The target is transcription termination factor 2-like, from Rhipicephalinae.

Target sequence: MTRRKIKTLLDMLLKVREESNNQDKSVVVSRWTSLLSLVRHHLERRGIPSVTIQGSVPGHQRASYVAKFNEQRGGPTVMLLSLEAGGVGLNLVGGNHMFVLDVHW

Starting nanobody, numbered sequentially along its chain: QVKLEESGGGLVQAGGSLRLSCAASGSTSSIDYMGWFRQAPGKEREFVADISWDGKEIYYADSVKGRFTIYRDNYKNTVYLQMNSLKPEDTAVYYCNALSYERAAIYWGQGTQVTVSS

Folding the sequences together gives this model.
């Protein structure tokens, strides 16, 4: 179950990356920070740069991560965002795609 | 819980070889991948290699392909990293890790130092 959801998300992220010639940026949102950590691991395995924003990230550091994600050229192409952190009105103008990762248990 | 214990690190001259070992204990039946990351001083942690529990999927970072080989023992609780043709750039702390989808968790060892002198 978790394996299939993670693999499906990764396939979608890779397809976006291939079809956009690495230009498009994606936001992955989940209530579960443990699932975001699994996604990050697979991105690291593939050399895909990412940033993570969750409740433990200080505000000044969030602004830095958002600025890097919003860069028109370069920077991380995936933002991993916890649901509670997303509720503070982040400006993600760099993002082209949004994926919500949930788990039914 | 899964516990990971690394061994086999040390000092070696450039061109030499080392074999790292990582033994998993505890609730190991849920592990999907085991592998290695490394971190040199002042650098970000980077992926080195991993292998699936059934041995059918093996991945290497481009920087180590052809020089490093990951494999597992018959009991599948221990993974090895054979490191050949070592370069000073391979100097780092090598961390074993294990990934479990069922537990939505990544487990880390404490690390073993590998130092390659010129």
């Amino acid at each position: 179950m978790t394996r299939r959801k993670i693999k499906t998300l990764l396939d979608m992220l890779l397809k976006v990356r291939e079809e956009s010639n690495n230009q498009d940026k994606s936001v992955v949102v989940s209530r579960w920070t443990s699932l975001l950590s699994l996604v990050r691991h697979h991105l690291e395995r593939r050399g895909i740069p990412s940033v993570t924003i969750q409740g433990s990230v200080p505000g000044h550091q969030r602004a830095s991560y958002v600025a890097k994600f919003n860069e028109q050229r370069g920077g991380p192409t995936v933002m991993l965002l916890s649901l509670e952190a997303g509720g503070v009105g982040l400006n993600l103008v760099g993002g082209n795609h949004m994926f919500v990762l949930d788990v039914h248990w | 819980q899964v516990k990971l214990e690394e061994s086999g690190g040390g000092l070696v001259q450039a061109g030499g070889s080392l074999r790292l070992s990582c033994a998993a204990s505890g609730s190991t039946s849920s592990i999907d991948y085991m592998g290695w990351f490394r971190q040199a001083p002042g650098k970000e942690r980077e992926f080195v290699a991993d292998i699936s529990w059934d041995g059918k999927e093996i991945y290497y970072a481009d920087s180590v392909k052809g020089r490093f080989t990951i494999y597992r023992d018959n009991y599948k609780n221990t993974v090895y990293l054979q490191m050949n043709s070592l370069k000073p750039e391979d100097t780092a702390v090598y961390y074993c890790n294990a990934l479990s989808y069922e537990r939505a968790a990544i487990y880390w060892g404490q690390g073993t130092q590998v130092t390659v002198s010129s």

Nothing here is measured: structures and binding outcomes alike are computational predictions.

## Variant 1

Problem: D32T with I106L would impair the binder's recognition of the target. True?

Solution: True, predicted recognition is impaired. Binder D32 in CDR1 forms a salt bridge with target R3, and I106 in CDR3 rests against target L38 and H41. Threonine removes the charge and leucine changes the branching; either could explain why the variant has no reliable pose. The starting nanobody remains the reference, the best design so far.

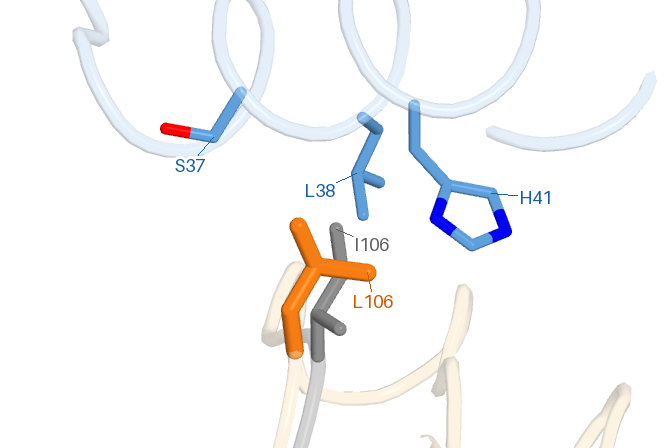
I106L beside target S37, L38 and H41, with the old side chain gray, the new one orange and target residues blue. These views use one predicted model apiece and draw its polar contacts as dashes; the text counts only contacts that most of the models share.

## Variant 2

Problem: Pick the right word for binding with Y101L and I106Y: stronger or weaker?

Solution: Far weaker, the prediction says. Binder Y101 in CDR3 lies against target R3 and I6 and hydrogen-bonds to target H42. Leucine's side chain cannot make that bond, while tyrosine at 106 may crowd target L38 and H41. No dependable pose emerges.

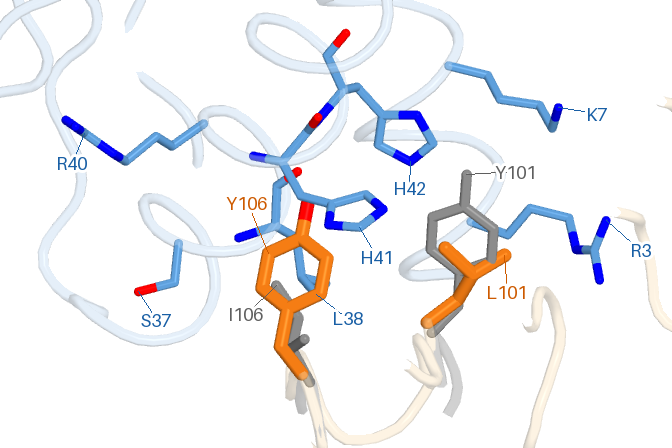
Y101L and I106Y overlaid on the reference pose, near target R3, L38, H41 and H42.

## Variant 3

Problem: Tell me if K56D with S100D compromises binding.

Solution: Yes, predicted binding is severely compromised. Binder K56 in CDR2 has no consistent partner, and S100 in CDR3 only grazes target L38. These contacts do not explain why the variant's placement becomes uncertain.

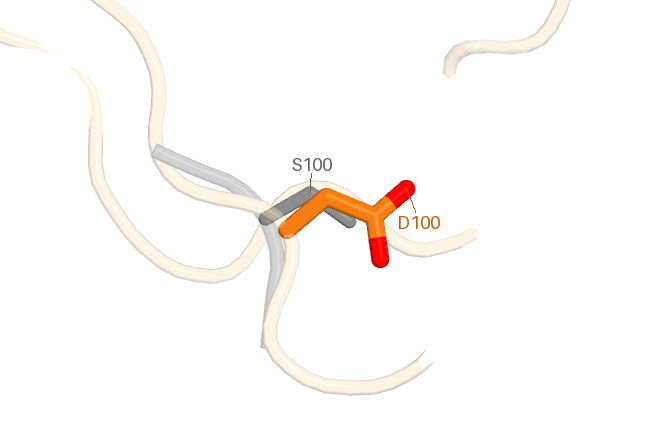
S100D, with no target residue close enough to draw.

## Variant 4

Problem: Do Y33S and D50G give better affinity than the reference has?

Solution: No, much poorer predicted affinity. Binder Y33 in CDR1 leans on target R45, and D50 in CDR2 pairs with its charge. Removing both ring and carboxylate probably leaves that arginine poorly held, though no trustworthy pose is available to show it.

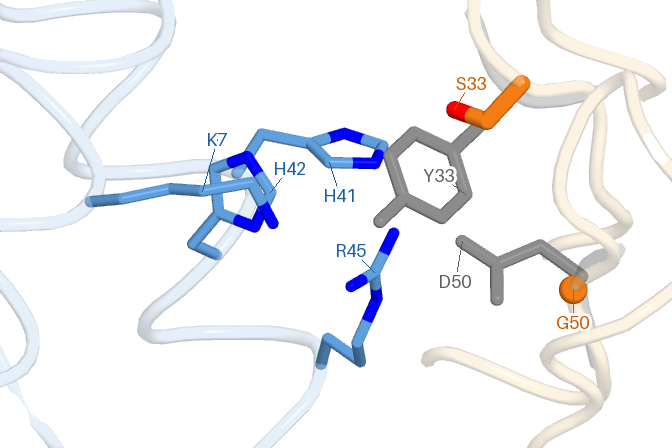
Y33S and D50G overlaid on the reference pose, near target H41, H42 and R45.

## Variant 5

Problem: S100Q with A104T would impair recognition. True?

Solution: True, modelled recognition suffers greatly. In CDR3, S100 brushes target L38, and A104 lightly touches target S34, L35 and L38. Larger polar groups may suit these leucines poorly, but the variant cannot be placed with confidence.

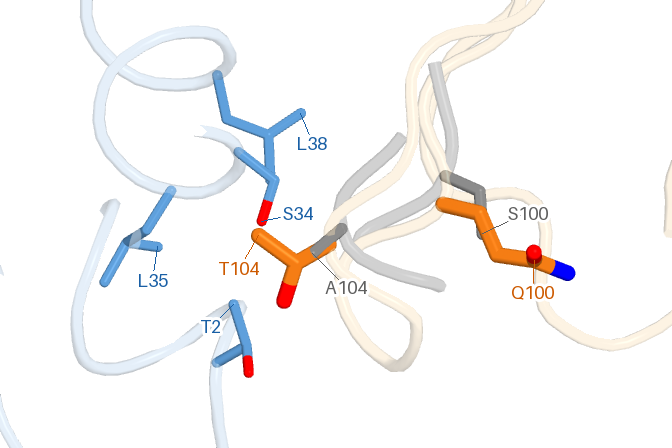
S100Q and A104T with target T2, S34, L35 and L38.

## Variant 6

Problem: With Y101E and I106E, is binding stronger or weaker?

Solution: Neither; it is predicted to be about equal. Binder E101 keeps the packing against target R3 and the hydrogen bond to H42, loses I6, and adds a salt bridge to R3. Binder E106 trades nonpolar packing for hydrogen bonds to target S37 and H41 and a salt bridge to R40.

Elsewhere, binder E57 pairs with target R45, while the binder's framework F37 and R45 lose target E44. Gains and losses seem to cancel, and the reference stays.

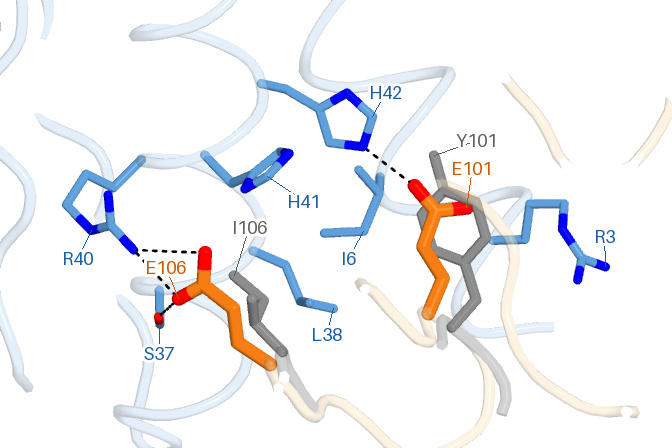
Y101E and I106E with target R3, S37, R40, H41 and H42.

## Variant 7

Problem: Tell me if D32I with Y101W compromises binding.

Solution: Yes, computed binding falls sharply, with no credible pose. Isoleucine cannot keep binder D32's salt bridge to target R3, and tryptophan may be too bulky where Y101 meets target R3, I6 and H42.

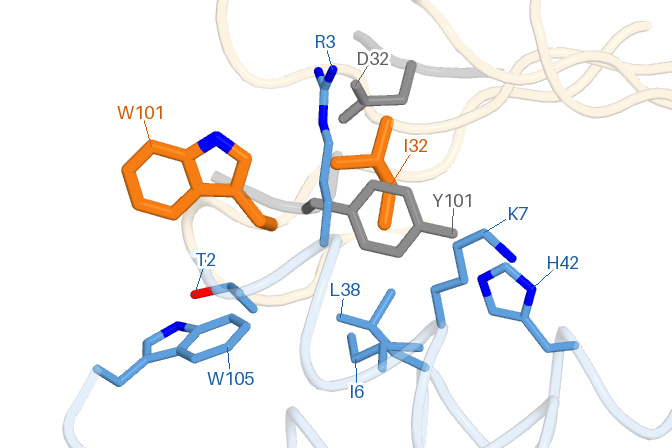
D32I and Y101W with target R3, I6, L38 and H42.

## Variant 8

Problem: Do D32S and Y101W improve on the reference's affinity?

Solution: No, expected affinity is far poorer, and the pose is again unresolved. Serine is small and polar but still offers target R3 no charge. Because Y101W appears here too, its effect cannot be separated from the loss of binder D32.

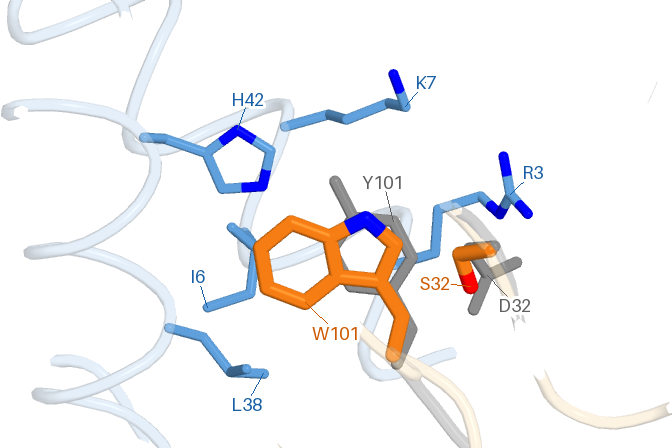
D32S and Y101W overlaid on the reference pose, near target R3, I6 and H42.

## Variant 9

Problem: Y33F with Y101E would impair recognition. True?

Solution: Not true; predicted recognition improves. Binder F33 still lies against target R45 without the hydroxyl. E101 keeps the hydrogen bond to target H42 and adds a salt bridge to target R3, while framework F47 gains contact with target E44. Matching the arginine's charge plausibly helps, although neither replacement is tested alone. Both enter the new reference.

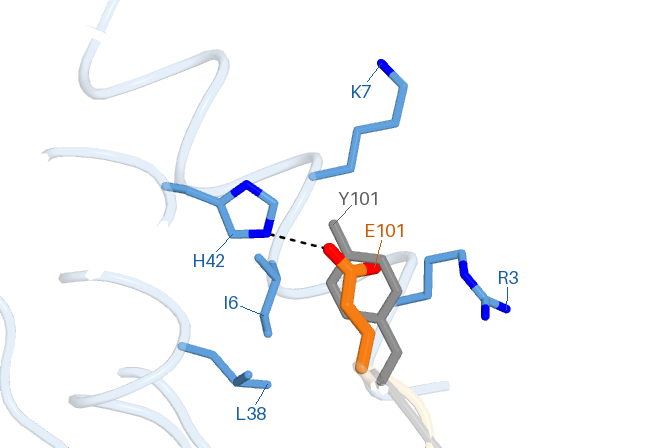
Y101E with target R3, I6, L38 and H42.

## Variant 10

Problem: Choose the word for binding with F33I and A104I: stronger or weaker?

Solution: Stronger, as modelled. Where alanine hardly reaches, binder I104 nestles against target T2, S34, L35, L38 and V103. I33 gives up the ring's packing and only skims target H41, H42 and R45.

Binder D50 gains a hydrogen bond to target H41, E57 a salt bridge to target R45, and Y59 packing against target R46, while I106 loses target H41. Better nonpolar burial and this CDR2 rearrangement may both contribute. Both replacements carry forward.

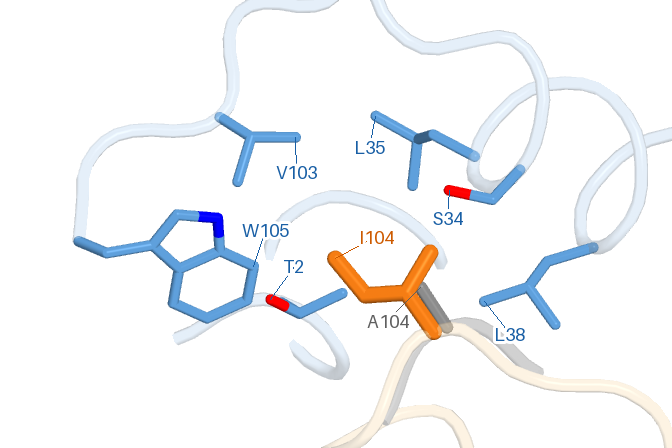
A104I with target T2, S34, L35, L38 and V103.

## Variant 11

Problem: Tell me if R103E with A105K compromises binding.

Solution: It doesn't; it strengthens predicted binding. In CDR3, position 103 has no stable target contact before or after, and 105 still only grazes target L38. Binder N97 even loses a hydrogen bond to target H41, so the contacts do not explain the gain. This variant becomes the reference.

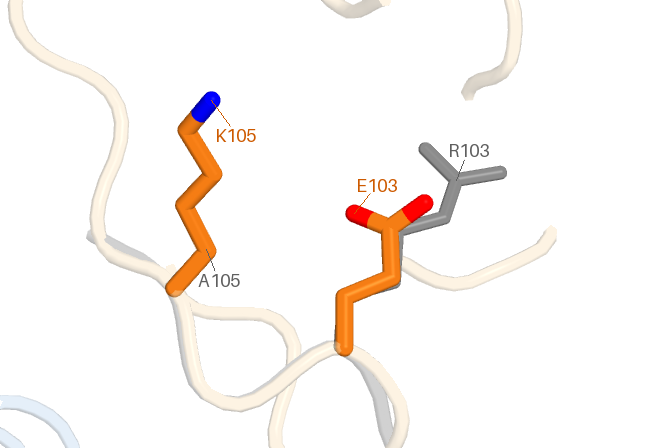
R103E and A105K, with no target residue near enough to draw.

## Variant 12

Problem: Do E101T and I104V give better affinity than the reference has?

Solution: No, computed affinity is much poorer. Binder T101 keeps target R3 and L38 and picks up T2, but loses I6 and the H42 hydrogen bond. Binder V104 keeps target S34 and L35 but loses T2 and L38. The pose shifts, perhaps because both side chains are shorter.

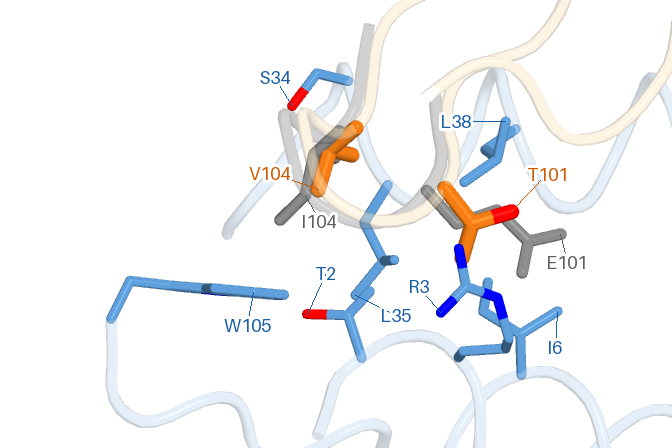
E101T and I104V with target T2, R3, I6, S34, L35 and L38.

## Variant 13

Problem: L99Y with S100V would impair recognition. True?

Solution: True, predicted recognition is badly impaired, with no convincing pose. Binder L99 in CDR3 fits against target L38 and H41, where tyrosine may lack room. Valine could also disturb the loop at 100, which scarcely meets target L38.

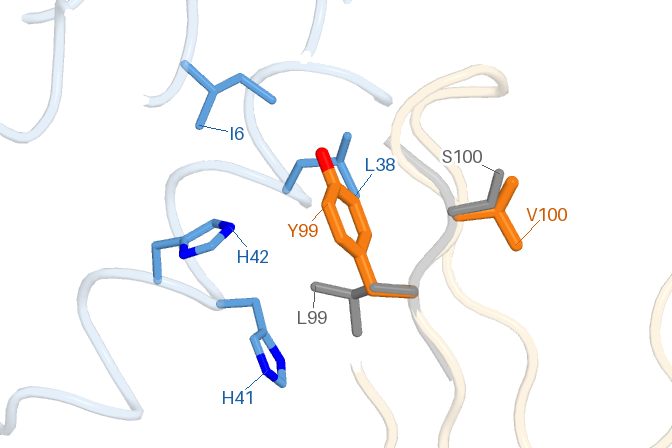
L99Y and S100V overlaid on the reference pose, near target L38, H41 and H42.

## Variant 14

Problem: With I33Y and K105A, is binding stronger or weaker?

Solution: Weaker, by prediction. Both replacements restore starting residues. Binder Y33 presses on target H42 and R45, while A105 still just brushes target L38. Binder N97 and I106 regain target H41, but D50 loses its hydrogen bond there and E57 its salt bridge to target R45. Those CDR2 contacts may matter more than the ones recovered.

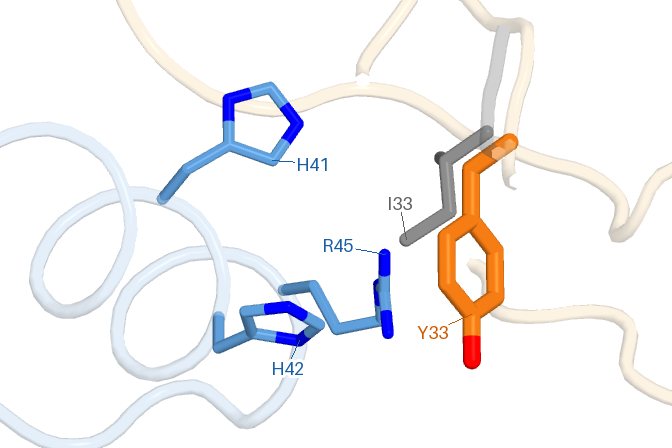
I33Y with target H41, H42 and R45.

## Variant 15

Problem: Tell me if D32Y with E101S compromises binding.

Solution: Yes, modelled binding is heavily compromised. The binder loses both acidic side chains beside target R3, and serine is probably too short to reach target H42. No reliable placement is found.

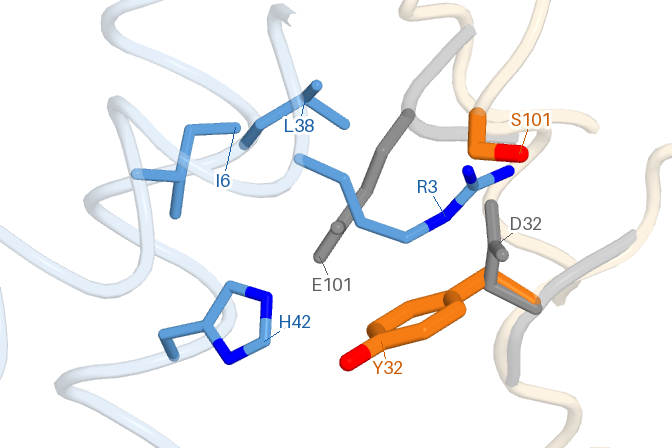
D32Y and E101S overlaid on the reference pose, near target R3, I6, L38 and H42.

## Variant 16

Problem: Do Y59L and I106H improve on the reference's affinity?

Solution: No, predicted affinity is far poorer and the pose uncertain. Binder Y59 lies along target R45 and R46 and hydrogen-bonds to the latter; leucine has neither ring nor hydroxyl. Histidine may also fit poorly where I106 meets target S37 and L38.

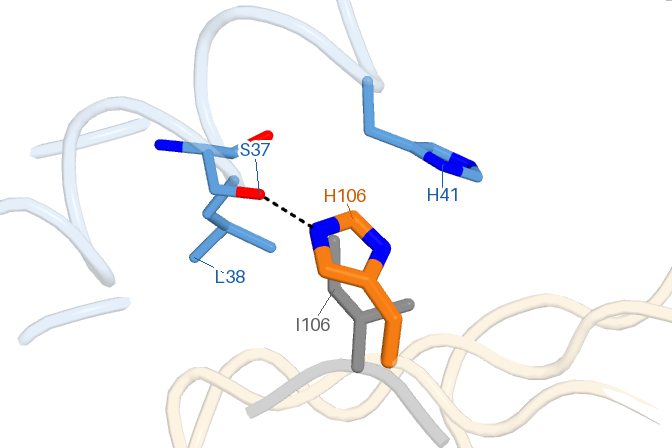
I106H with target S37, L38 and H41.

## Variant 17

Problem: I33V with K105F would impair recognition. True?

Solution: True, computed recognition drops steeply. Yet binder V33 settles against target R45, which I33 only skims, and F105 grazes target L38 as lysine does. The contacts leave this large loss unexplained.

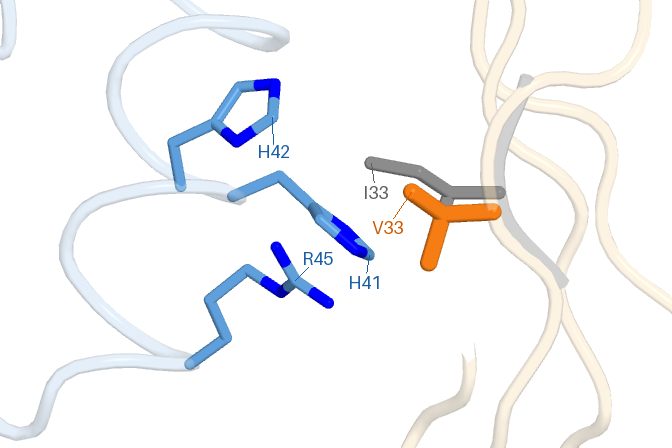
I33V with target H41, H42 and R45.

## Variant 18

Problem: Pick the word for binding with L99N and I104H: stronger or weaker?

Solution: Much weaker in the prediction, with no dependable pose. Binder L99 covers target L38 and H41, and I104 covers target T2, S34, L35 and L38. Polar replacements are probably costly to bury against these leucines.

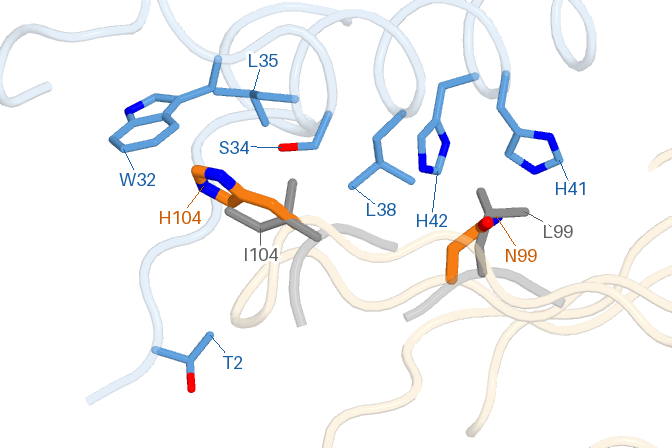
L99N and I104H with target T2, S34, L35, L38 and H41.

## The resulting design

The best design is variant 11, predicted to bind far better than the start, with a moderately confident interface. It carries Y33I, Y101E, R103E, A104I and A105K.

Final sequence: QVKLEESGGGLVQAGGSLRLSCAASGSTSSIDIMGWFRQAPGKEREFVADISWDGKEIYYADSVKGRFTIYRDNYKNTVYLQMNSLKPEDTAVYYCNALSEEEIKIYWGQGTQVTVSS

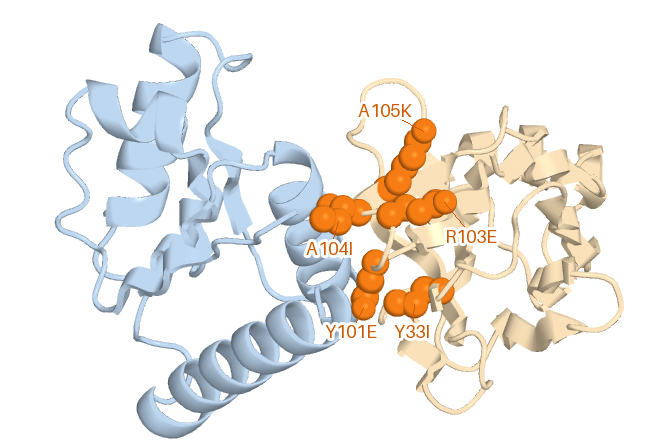
The final complex, with the target pale blue, the binder pale orange and side chains that differ from the start as orange spheres.

The predictions favor aliphatic side chains around target L38, supplied by binder L99, I104 and I106. They also favor acids facing the target's arginines. Binder D32 and E101 meet target R3, with E101 hydrogen-bonding to target H42, while D50 and E57 pair with target R45. The binder's aromatic F37, F47 and Y59 cover target H41, E44, R45 and R46. Binder I33, E103 and K105 belong to the favored combination despite little direct contact.

Because replacements come in pairs, advice on single positions is tentative. The predictions argue against removing the binder's acids at 32, 50 and 101, losing the tyrosine at 59, putting a bulky or polar residue at 99, or making 104 shorter or polar.